Designing a nanobody against Na(+)-translocating NADH-quinone reductase subunit B

The binder covers a surface of loops and helical segments, where acidic and basic side chains lie among hydrophobic ones. The target is Na(+)-translocating NADH-quinone reductase subunit B, possibly just one domain of it, and the binder is a nanobody of 121 residues. Every structure and every statement about binding here comes from a computed prediction, not a measurement.

Target sequence: MGIDFTNLQHHQPIQKVVIHSLDMALYQVSVVINNIEYYVKDPRGEILKAISPLHIQKLFDDIAYHAMVLRHSSAYDEMCGQPTRQQDNTLEVPYGKNGYY

Starting nanobody: QVQLVESGGGLVQAGGSLRLSCAASGFTFDVWRMEWYRQAPGKEREGAIARNSKGHGTRYADSVKGRFTISRDNAKNTVYLQMNSLKPEDTAVYYCNVLVFSRGSLVEEYWGQGTQVTVSA

Folding the sequences together gives this model.
């Protein structure tokens, strides 16, 4: 499911902002609203990307949310022919003004 | 290629006014957020002193609120900072900053080169 970034102002405060690490160089962002996770899209309907989680943090400076986290899924779990453990192996760490690393 | 070019800086007496311009080129997408920053001689850069965000209006640092106004002209791809009632402590290099969506929905940040503003007593 997806949501246009410009509509996020109508859903404040957002429960959680999730920064997704796709690989070493690319990030996407989703938001949790009413317990449903939505990927954030640009005005053209394409999923937003960033080369740094800091760009995503800056993008959200004007939006109220309860938590911002960086989520990384193990690439090993994406290998063909193995049982998935992505629910058990998904890591979320706090990110942003209260969780600087 | 994205470029930001600031202009309009100069020397002005205290109590005077200046209008800074930031001309943007090289992108075809809406600018999500426009900000002005400044850095006084010998000091660290201040956080954003003026901000215009698509859908979120304008915000100002307390030090400039009521005196400075950020605006944009989308037809000219230009951001403005109208500075009124200038004080010697407003002396700084002023930078514009934009956050845009570029090709492939990539969120990108760009900075201008800065323009000097000097306010004499």
């Amino acid at each position: 499911m997806g949501i246009d970034f410009t509509n996020l102002q109508h859903h404040q405060p957002i429960q959680k902002v999730v920064i997704h690490s796709l690989d070493m160089a690319l990030y996407q962002v989703s938001v949790v609203i009413n317990n449903i996770e939505y990927y954030v899209k640009d005005p053209r309907g394409e999923i937003l990307k960033a080369i740094s989680p800091l760009h995503i943090q800056k993008l959200f400076d004007d939006i109220a949310y309860h938590a911002m986290v960086l989520r990384h899924s193990s690439a090993y779990d994406e290998m063909c022919g193995q049982p998935t453990r992505q629910q058990d192996n998904t890591l979320e760490v706090p990110y942003g003004k209260n969780g600087y690393y | 290629q994205v470029q930001l070019v600031e202009s309009g800086g100069g020397l002005v007496q205290a109590g005077g006014s200046l209008r800074l311009s930031c001309a943007a080129s090289g992108f075809t997408f809406d600018v999500w957020r426009m900000e002005w920053y400044r850095q006084a001689p010998g000091k660290e850069r201040e956080g954003a002193i003026a901000r215009n965000s698509k859908g979120h209006g304008t915000r100002y640092a307390d030090s400039v609120k009521g005196r400075f106004t950020i605006s944009r002209d989308n037809a000219k791809n230009t951001v403005y900072l109208q500075m009124n009632s200038l004080k010697p402590e407003d002396t700084a290099v002023y930078y514009c900053n934009v956050l845009v969506f570029s090709r492939g929905s990539l969120v990108e940040e760009y900075w201008g080169q800065g323009t000097q503003v000097t306010v004499s007593a």

Residues are numbered sequentially along each chain, without an antibody numbering scheme. Each mutant is made from, and compared with, the template: the best design so far, initially the starting nanobody.

1. Q: What does glutamine in place of the binder's Glu109, in CDR3, do? A: Predicted binding is reduced. Glu109 lies against target His55 and forms a salt bridge with target Lys58. Glutamine keeps only a packing contact with the lysine, which also loses its hydrogen bond to binder Asn97. Since the side chains are similar in size, the missing negative charge is the likely cause.

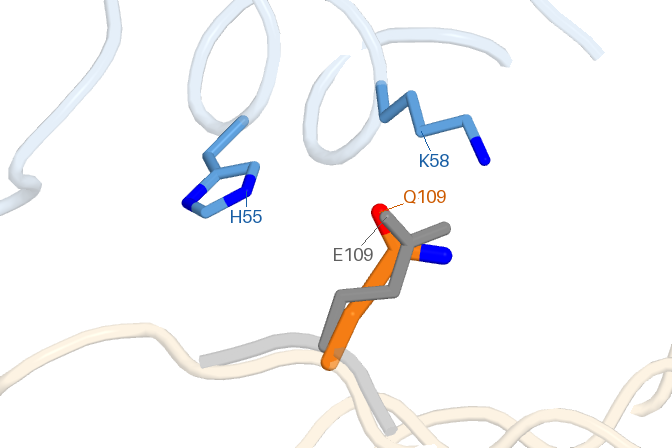
Glutamine in place of Glu109 near target His55 and Lys58, with the old side chain gray, the new one orange and the target's residues blue. Here and below, any dashes link polar atoms that lie close in one sampled model; the text follows the consensus of the predictions, so the two can differ.

2. Q: How does a mutant with phenylalanine in place of Arg51, in CDR2, fare? A: Its predicted binding is reduced. The arginine pairs with target Asp61 and Asp62, whereas the ring only grazes Asp62. Binder Glu35 also ends up near target Asp61, acid beside acid. An uncharged ring seems a poor partner for this acidic patch.

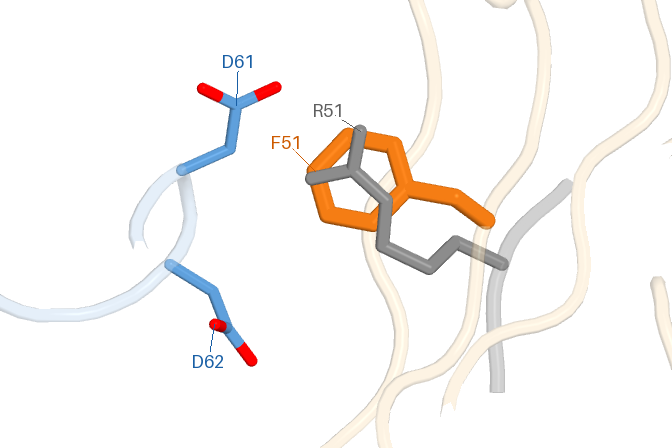
Phenylalanine in place of Arg51, with target Asp61 and Asp62.

3. Q: What follows from glutamate in place of Phe101, in CDR3? A: The change reduces predicted binding. Phenylalanine rests against target Asp42, Pro43 and Leu48. Glutamate gains a salt bridge to target Arg44, but gives up the proline and leucine and brings a negative charge next to Asp42. Lost hydrophobic contact and repulsion probably outweigh the new ion pair.

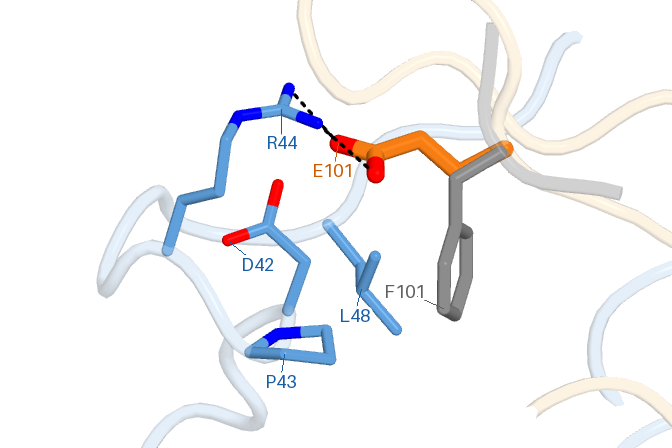
Glutamate in place of Phe101, with target Asp42, Pro43, Arg44 and Leu48.

4. Q: What about asparagine in place of the binder's Arg51? A: Predicted binding is reduced. The salt bridges to target Asp61 and Asp62 give way to no lasting contact at all. Polarity alone appears insufficient here: asparagine has neither the charge nor the reach of arginine.

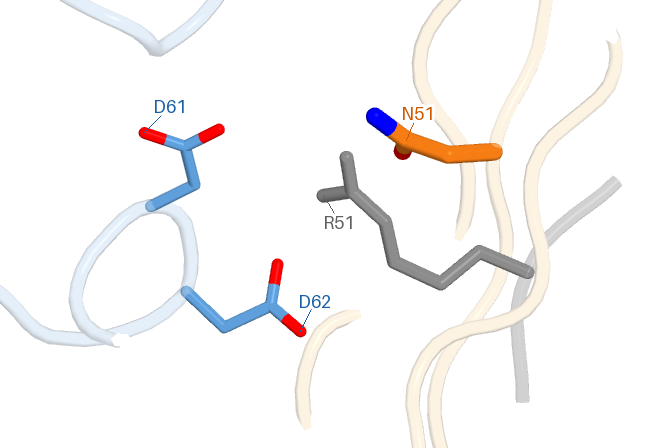
Asparagine in place of Arg51, with target Asp61 and Asp62.

5. Q: And lysine in place of Arg51? A: Predicted binding is improved, and this mutant becomes the template. Lysine keeps the salt bridge to target Asp61, though not to Asp62. Binder Arg33 now lies against Asp61, and binder His56 hydrogen-bonds to the Asp62 backbone, while binder Trp32 loses contact with target Phe5, Thr6 and Leu59. The variants at this position suggest a need for positive charge, but the contacts do not clearly explain lysine's advantage over arginine.

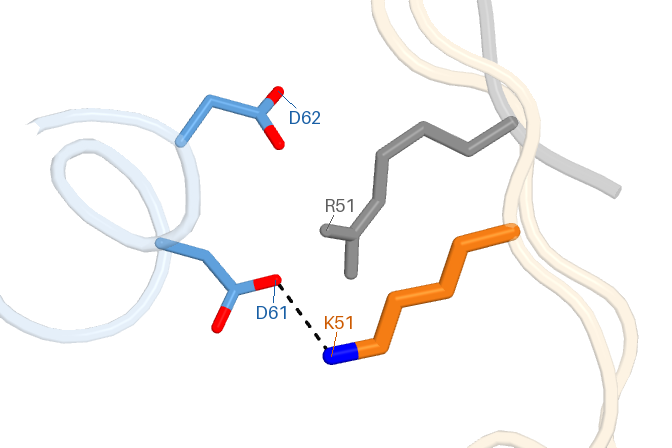
Lysine in place of Arg51, with target Asp61 and Asp62.

6. Q: What happens with alanine in place of Ser53, in CDR2, together with serine in place of Leu106, in CDR3? A: Predicted binding is greatly reduced. Alanine lacks the hydroxyl that hydrogen-bonds to target Asp62. Leu106 lies along target Lys49 and Ala50, whereas the small serine scarcely reaches Lys49. Either loss could matter, and this mutant cannot separate them.

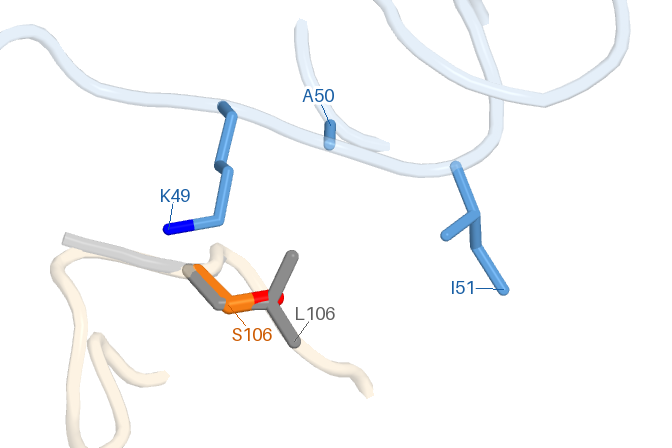
Serine in place of Leu106, with target Lys49, Ala50 and Ile51.

7. Q: What is the effect of lysine in place of Asn97, in CDR3? A: Predicted binding is sharply reduced. Asparagine hydrogen-bonds to target Lys58, and the new lysine sets a positive charge beside it instead. Lys58 also loses its salt bridge to binder Glu35 and its hydrogen bond to Tyr37 of the binder's framework. Repulsion plausibly disrupts the whole polar cluster around it.

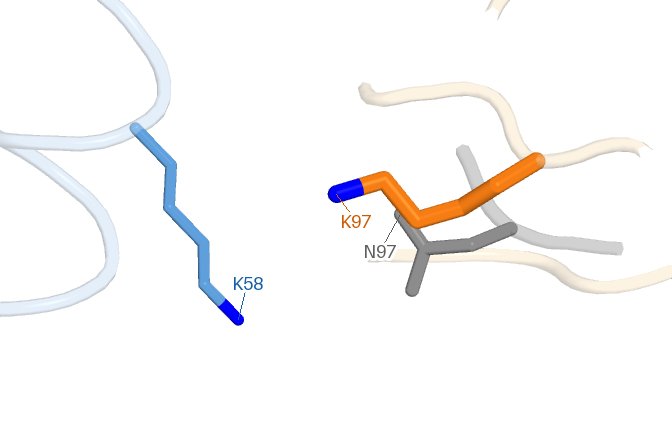
Lysine in place of Asn97, with target Lys58.

8. Q: How does leucine in place of Asn97 compare with the template? A: It leaves predicted binding much reduced. Leucine is close to asparagine in size but cannot hydrogen-bond, and it makes only marginal contact with target Lys58. Binder Ser53 and His56 also lose their hydrogen bonds to target Asp62. Since a neutral replacement is also costly, the hydrogen bond from Asn97 probably matters in itself.

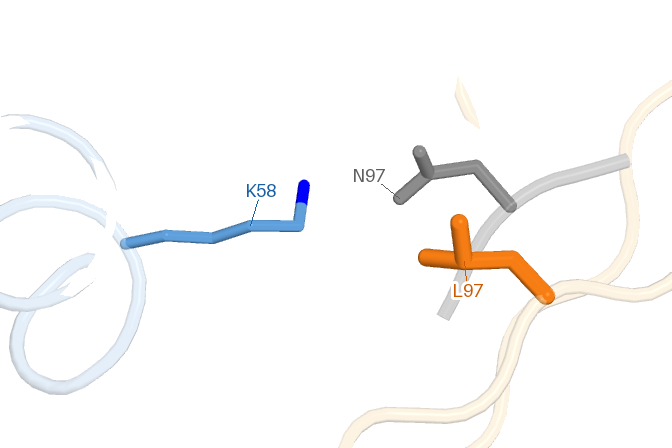
Leucine in place of Asn97, with target Lys58.

9. Q: What comes of aspartate in place of the binder's Ser53? A: Predicted binding is reduced. Serine's hydrogen bond to target Asp62 is replaced by a close approach between negative charges, and binder Arg33 and Lys51 lose their salt bridges to target Asp61. A hydrogen-bond donor seems to suit this spot, and neither aspartate nor the earlier alanine supplies one.

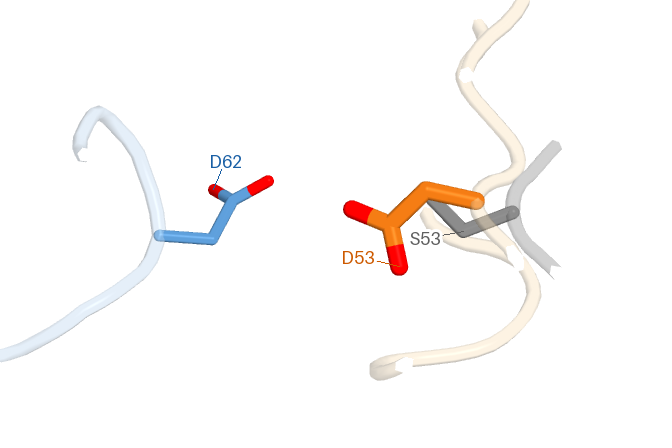
Aspartate in place of Ser53 near target Asp62, with the old binder laid onto the new pose.

10. Q: What results from glycine in place of Val107 plus serine in place of Glu109, both in CDR3? A: Predicted binding is greatly reduced, and the complex cannot be modelled with confidence. In the template, Val107 pairs backbone to backbone with target Lys49, while Glu109 touches target His55 and forms a salt bridge with Lys58. Glycine may loosen the loop while serine removes the charge, but there are no reliable new contacts to check this against.

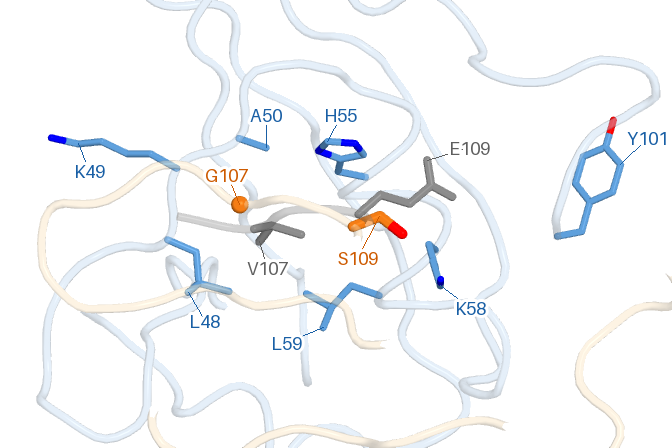
Glycine in place of Val107 and serine in place of Glu109, with target residues including Leu48, Lys49, His55 and Lys58.

11. Q: How does asparagine in place of Leu99, in CDR3, turn out? A: Predicted binding is severely reduced, with no dependable placement of the binder on the target. Leu99 nestles among target His55, Lys58 and Leu59. A short polar amide would presumably cover that surface poorly, though the uncertain structure cannot confirm it.

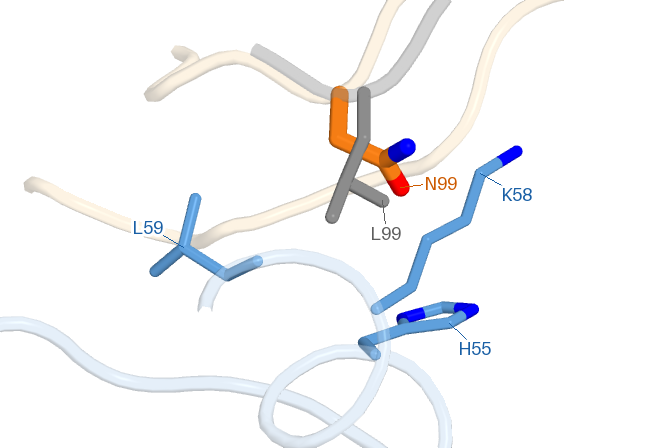
Asparagine in place of Leu99, with target His55, Lys58 and Leu59.

12. Q: What does tyrosine in place of the binder's Phe101 do? A: Predicted binding is essentially unchanged, so the template stays. Phenylalanine here contacts target Phe5, Asp42, Leu48 and Leu59. Tyrosine keeps these except Leu59, and adds target Pro43. The ring apparently does much the same job, and the added hydroxyl finds no hydrogen-bond partner on the target.

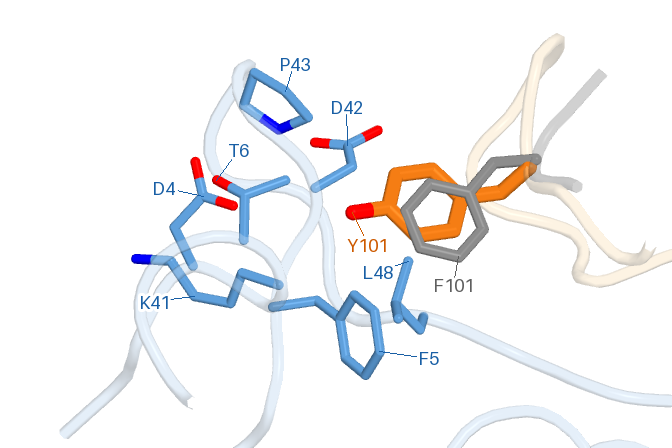
Tyrosine in place of Phe101, with target residues including Phe5, Asp42, Pro43 and Leu48.

13. Q: What about serine in place of the binder's Glu109 on its own? A: Predicted binding is reduced. Serine only brushes target His55 and Lys58, and the salt bridge to the lysine is gone. As with glutamine, the lost charge is the probable reason. The drop is smaller than in mutant 10, which suggests that glycine at binder position 107 adds to the damage there.

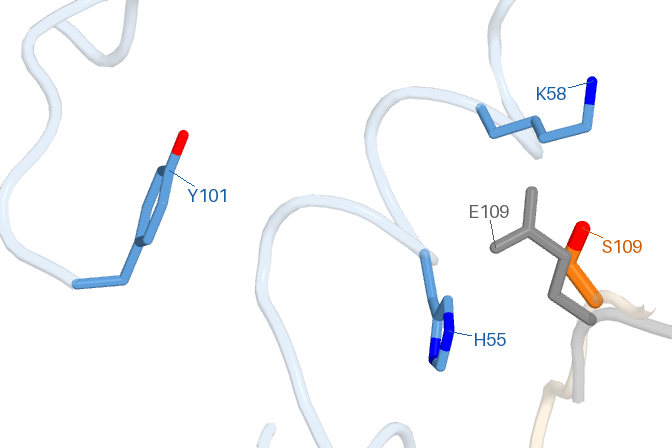
Serine in place of Glu109, with target His55, Lys58 and Tyr101.

14. Q: How does the binder fare with glutamate in place of Leu99? A: This change reduces predicted binding. Glutamate still lies against target His55 and Lys58, but loses target Leu59 and forms no salt bridge with the lysine. Both polar replacements point to a preference for a hydrophobic side chain. Glutamate may cost less than asparagine because its longer chain preserves some packing.

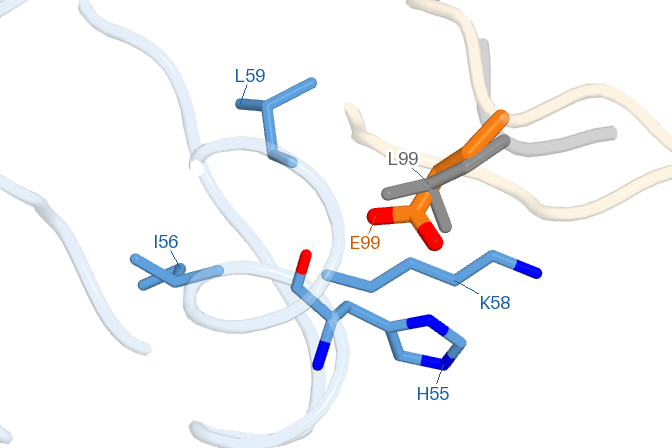
Glutamate in place of Leu99, with target His55, Ile56, Lys58 and Leu59.

15. Q: What follows from isoleucine in place of the binder's Val107? A: Predicted binding is improved, making this the new template. Valine's only steady contact is backbone hydrogen bonding with target Lys49. Isoleucine keeps that and also presses against target Leu48, Lys49, Ala50 and Leu59. Its extra carbon probably lets it fill a hydrophobic space that valine leaves partly empty.

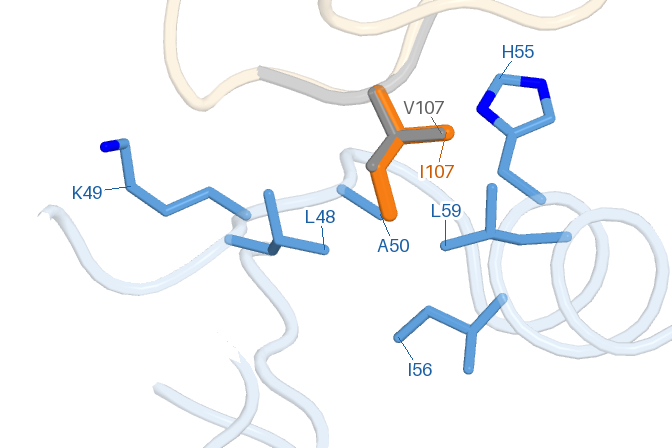
Isoleucine in place of Val107, with target residues including Leu48, Lys49, Ala50 and Leu59.

16. Q: What happens with isoleucine in place of Phe101 and glycine in place of Ser105, both in CDR3? A: Together they improve predicted binding, and the mutant takes over as template. Isoleucine retains the ring's hydrophobic partners, target Phe5, Leu48 and Leu59, but no longer touches target Asp42. Glycine gives up serine's contacts with target Glu46 and Leu48 and its side-chain hydrogen bond to target Lys49. It keeps the backbone pairing with Lys49 and gains a backbone hydrogen bond to Asp42, while binder Gly104 gains one to Lys49. The loop may settle more snugly, but neither change can be credited alone.

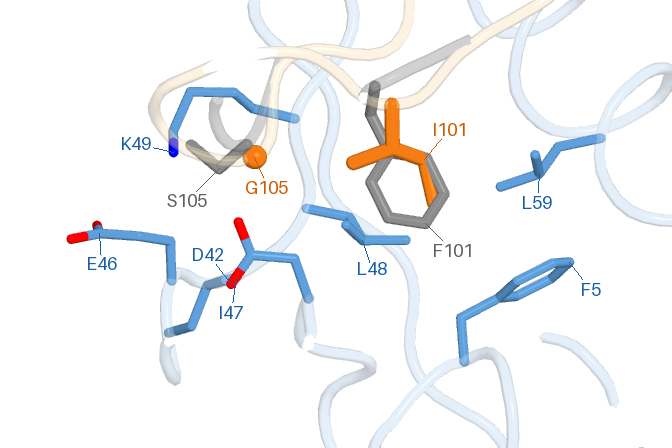
Isoleucine in place of Phe101 and glycine in place of Ser105, with target residues including Phe5, Asp42, Leu48, Lys49 and Leu59.

17. Q: What is the effect of threonine in place of the binder's Ile107? A: Predicted binding is reduced. Threonine keeps the backbone pairing with target Lys49 and adds a hydrogen bond to target His55, but loses isoleucine's packing against target Lys49 and Leu59. As the comparison with valine also suggests, hydrophobic reach seems to count here, and the new polar bond does not make up for it.

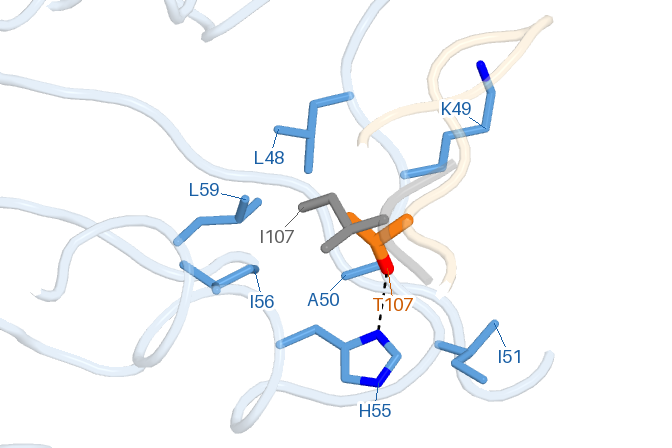
Threonine in place of Ile107, with target residues including Leu48, Lys49, His55 and Leu59.

18. Q: What does proline in place of the binder's Leu106 do? A: Predicted binding is greatly reduced. Proline touches target Lys49 as leucine does, but its neighbours suffer: binder Gly104 and Gly105 lose their backbone hydrogen bonds to Lys49, and binder Ile107 stops packing against it. Proline's ring restricts the backbone and probably bends the loop out of the shape this pairing needs.

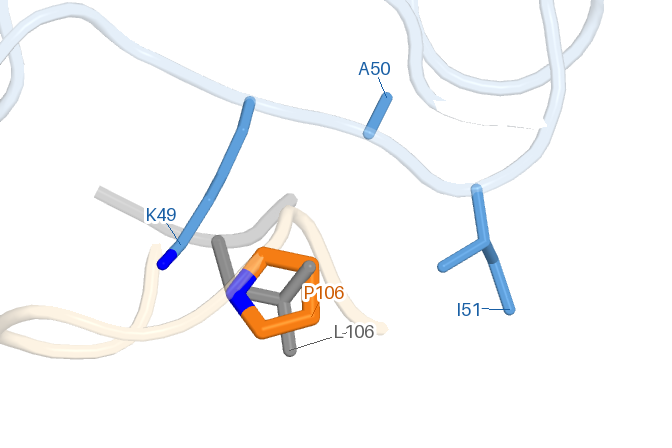
Proline in place of Leu106, with target Lys49, Ala50 and Ile51.

The best design overall is mutant 16. It carries lysine in place of Arg51, isoleucine in place of Phe101, glycine in place of Ser105 and isoleucine in place of Val107. Its predicted binding is greatly improved over the start, and its interface is modelled with confidence.

Final nanobody: QVQLVESGGGLVQAGGSLRLSCAASGFTFDVWRMEWYRQAPGKEREGAIAKNSKGHGTRYADSVKGRFTISRDNAKNTVYLQMNSLKPEDTAVYYCNVLVISRGGLIEEYWGQGTQVTVSA

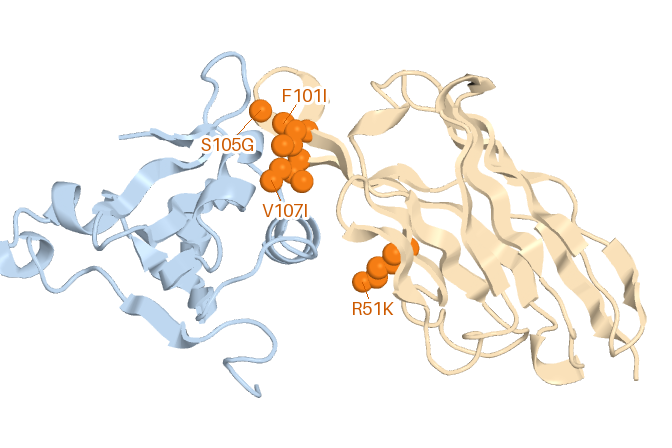
The whole final complex, with the target pale blue, the binder pale orange and the side chains that differ from the start as orange spheres.

What does this target want from a binder? At target Asp61 and Asp62, the predictions favor positive charges and hydrogen-bond donors: binder Arg33, Lys51, Ser53, His56 and Arg59, of which only positions 51 and 53 are tested. Around target Lys58, they favor acids and hydrogen-bond acceptors, namely binder Asn97 and Glu109, supported by the untested Glu35 and Tyr37.

Over target Phe5, Leu48, His55 and Leu59, they favor hydrophobic side chains on the binder: leucine at 99, isoleucine at 107, and an aromatic ring or isoleucine at 101, the latter tried only alongside Gly105. Along target Lys49, they favor a CDR3 backbone free to hydrogen-bond through binder positions 104, 105 and 107, with leucine kept at 106.

The predictions argue against a neutral residue at binder position 51 or 109, an acid at 53, lysine or leucine at 97, proline at 106, and trading hydrophobic packing for a charged or small polar side chain at 99, 101 or 107, even when it brings a new hydrogen bond or salt bridge.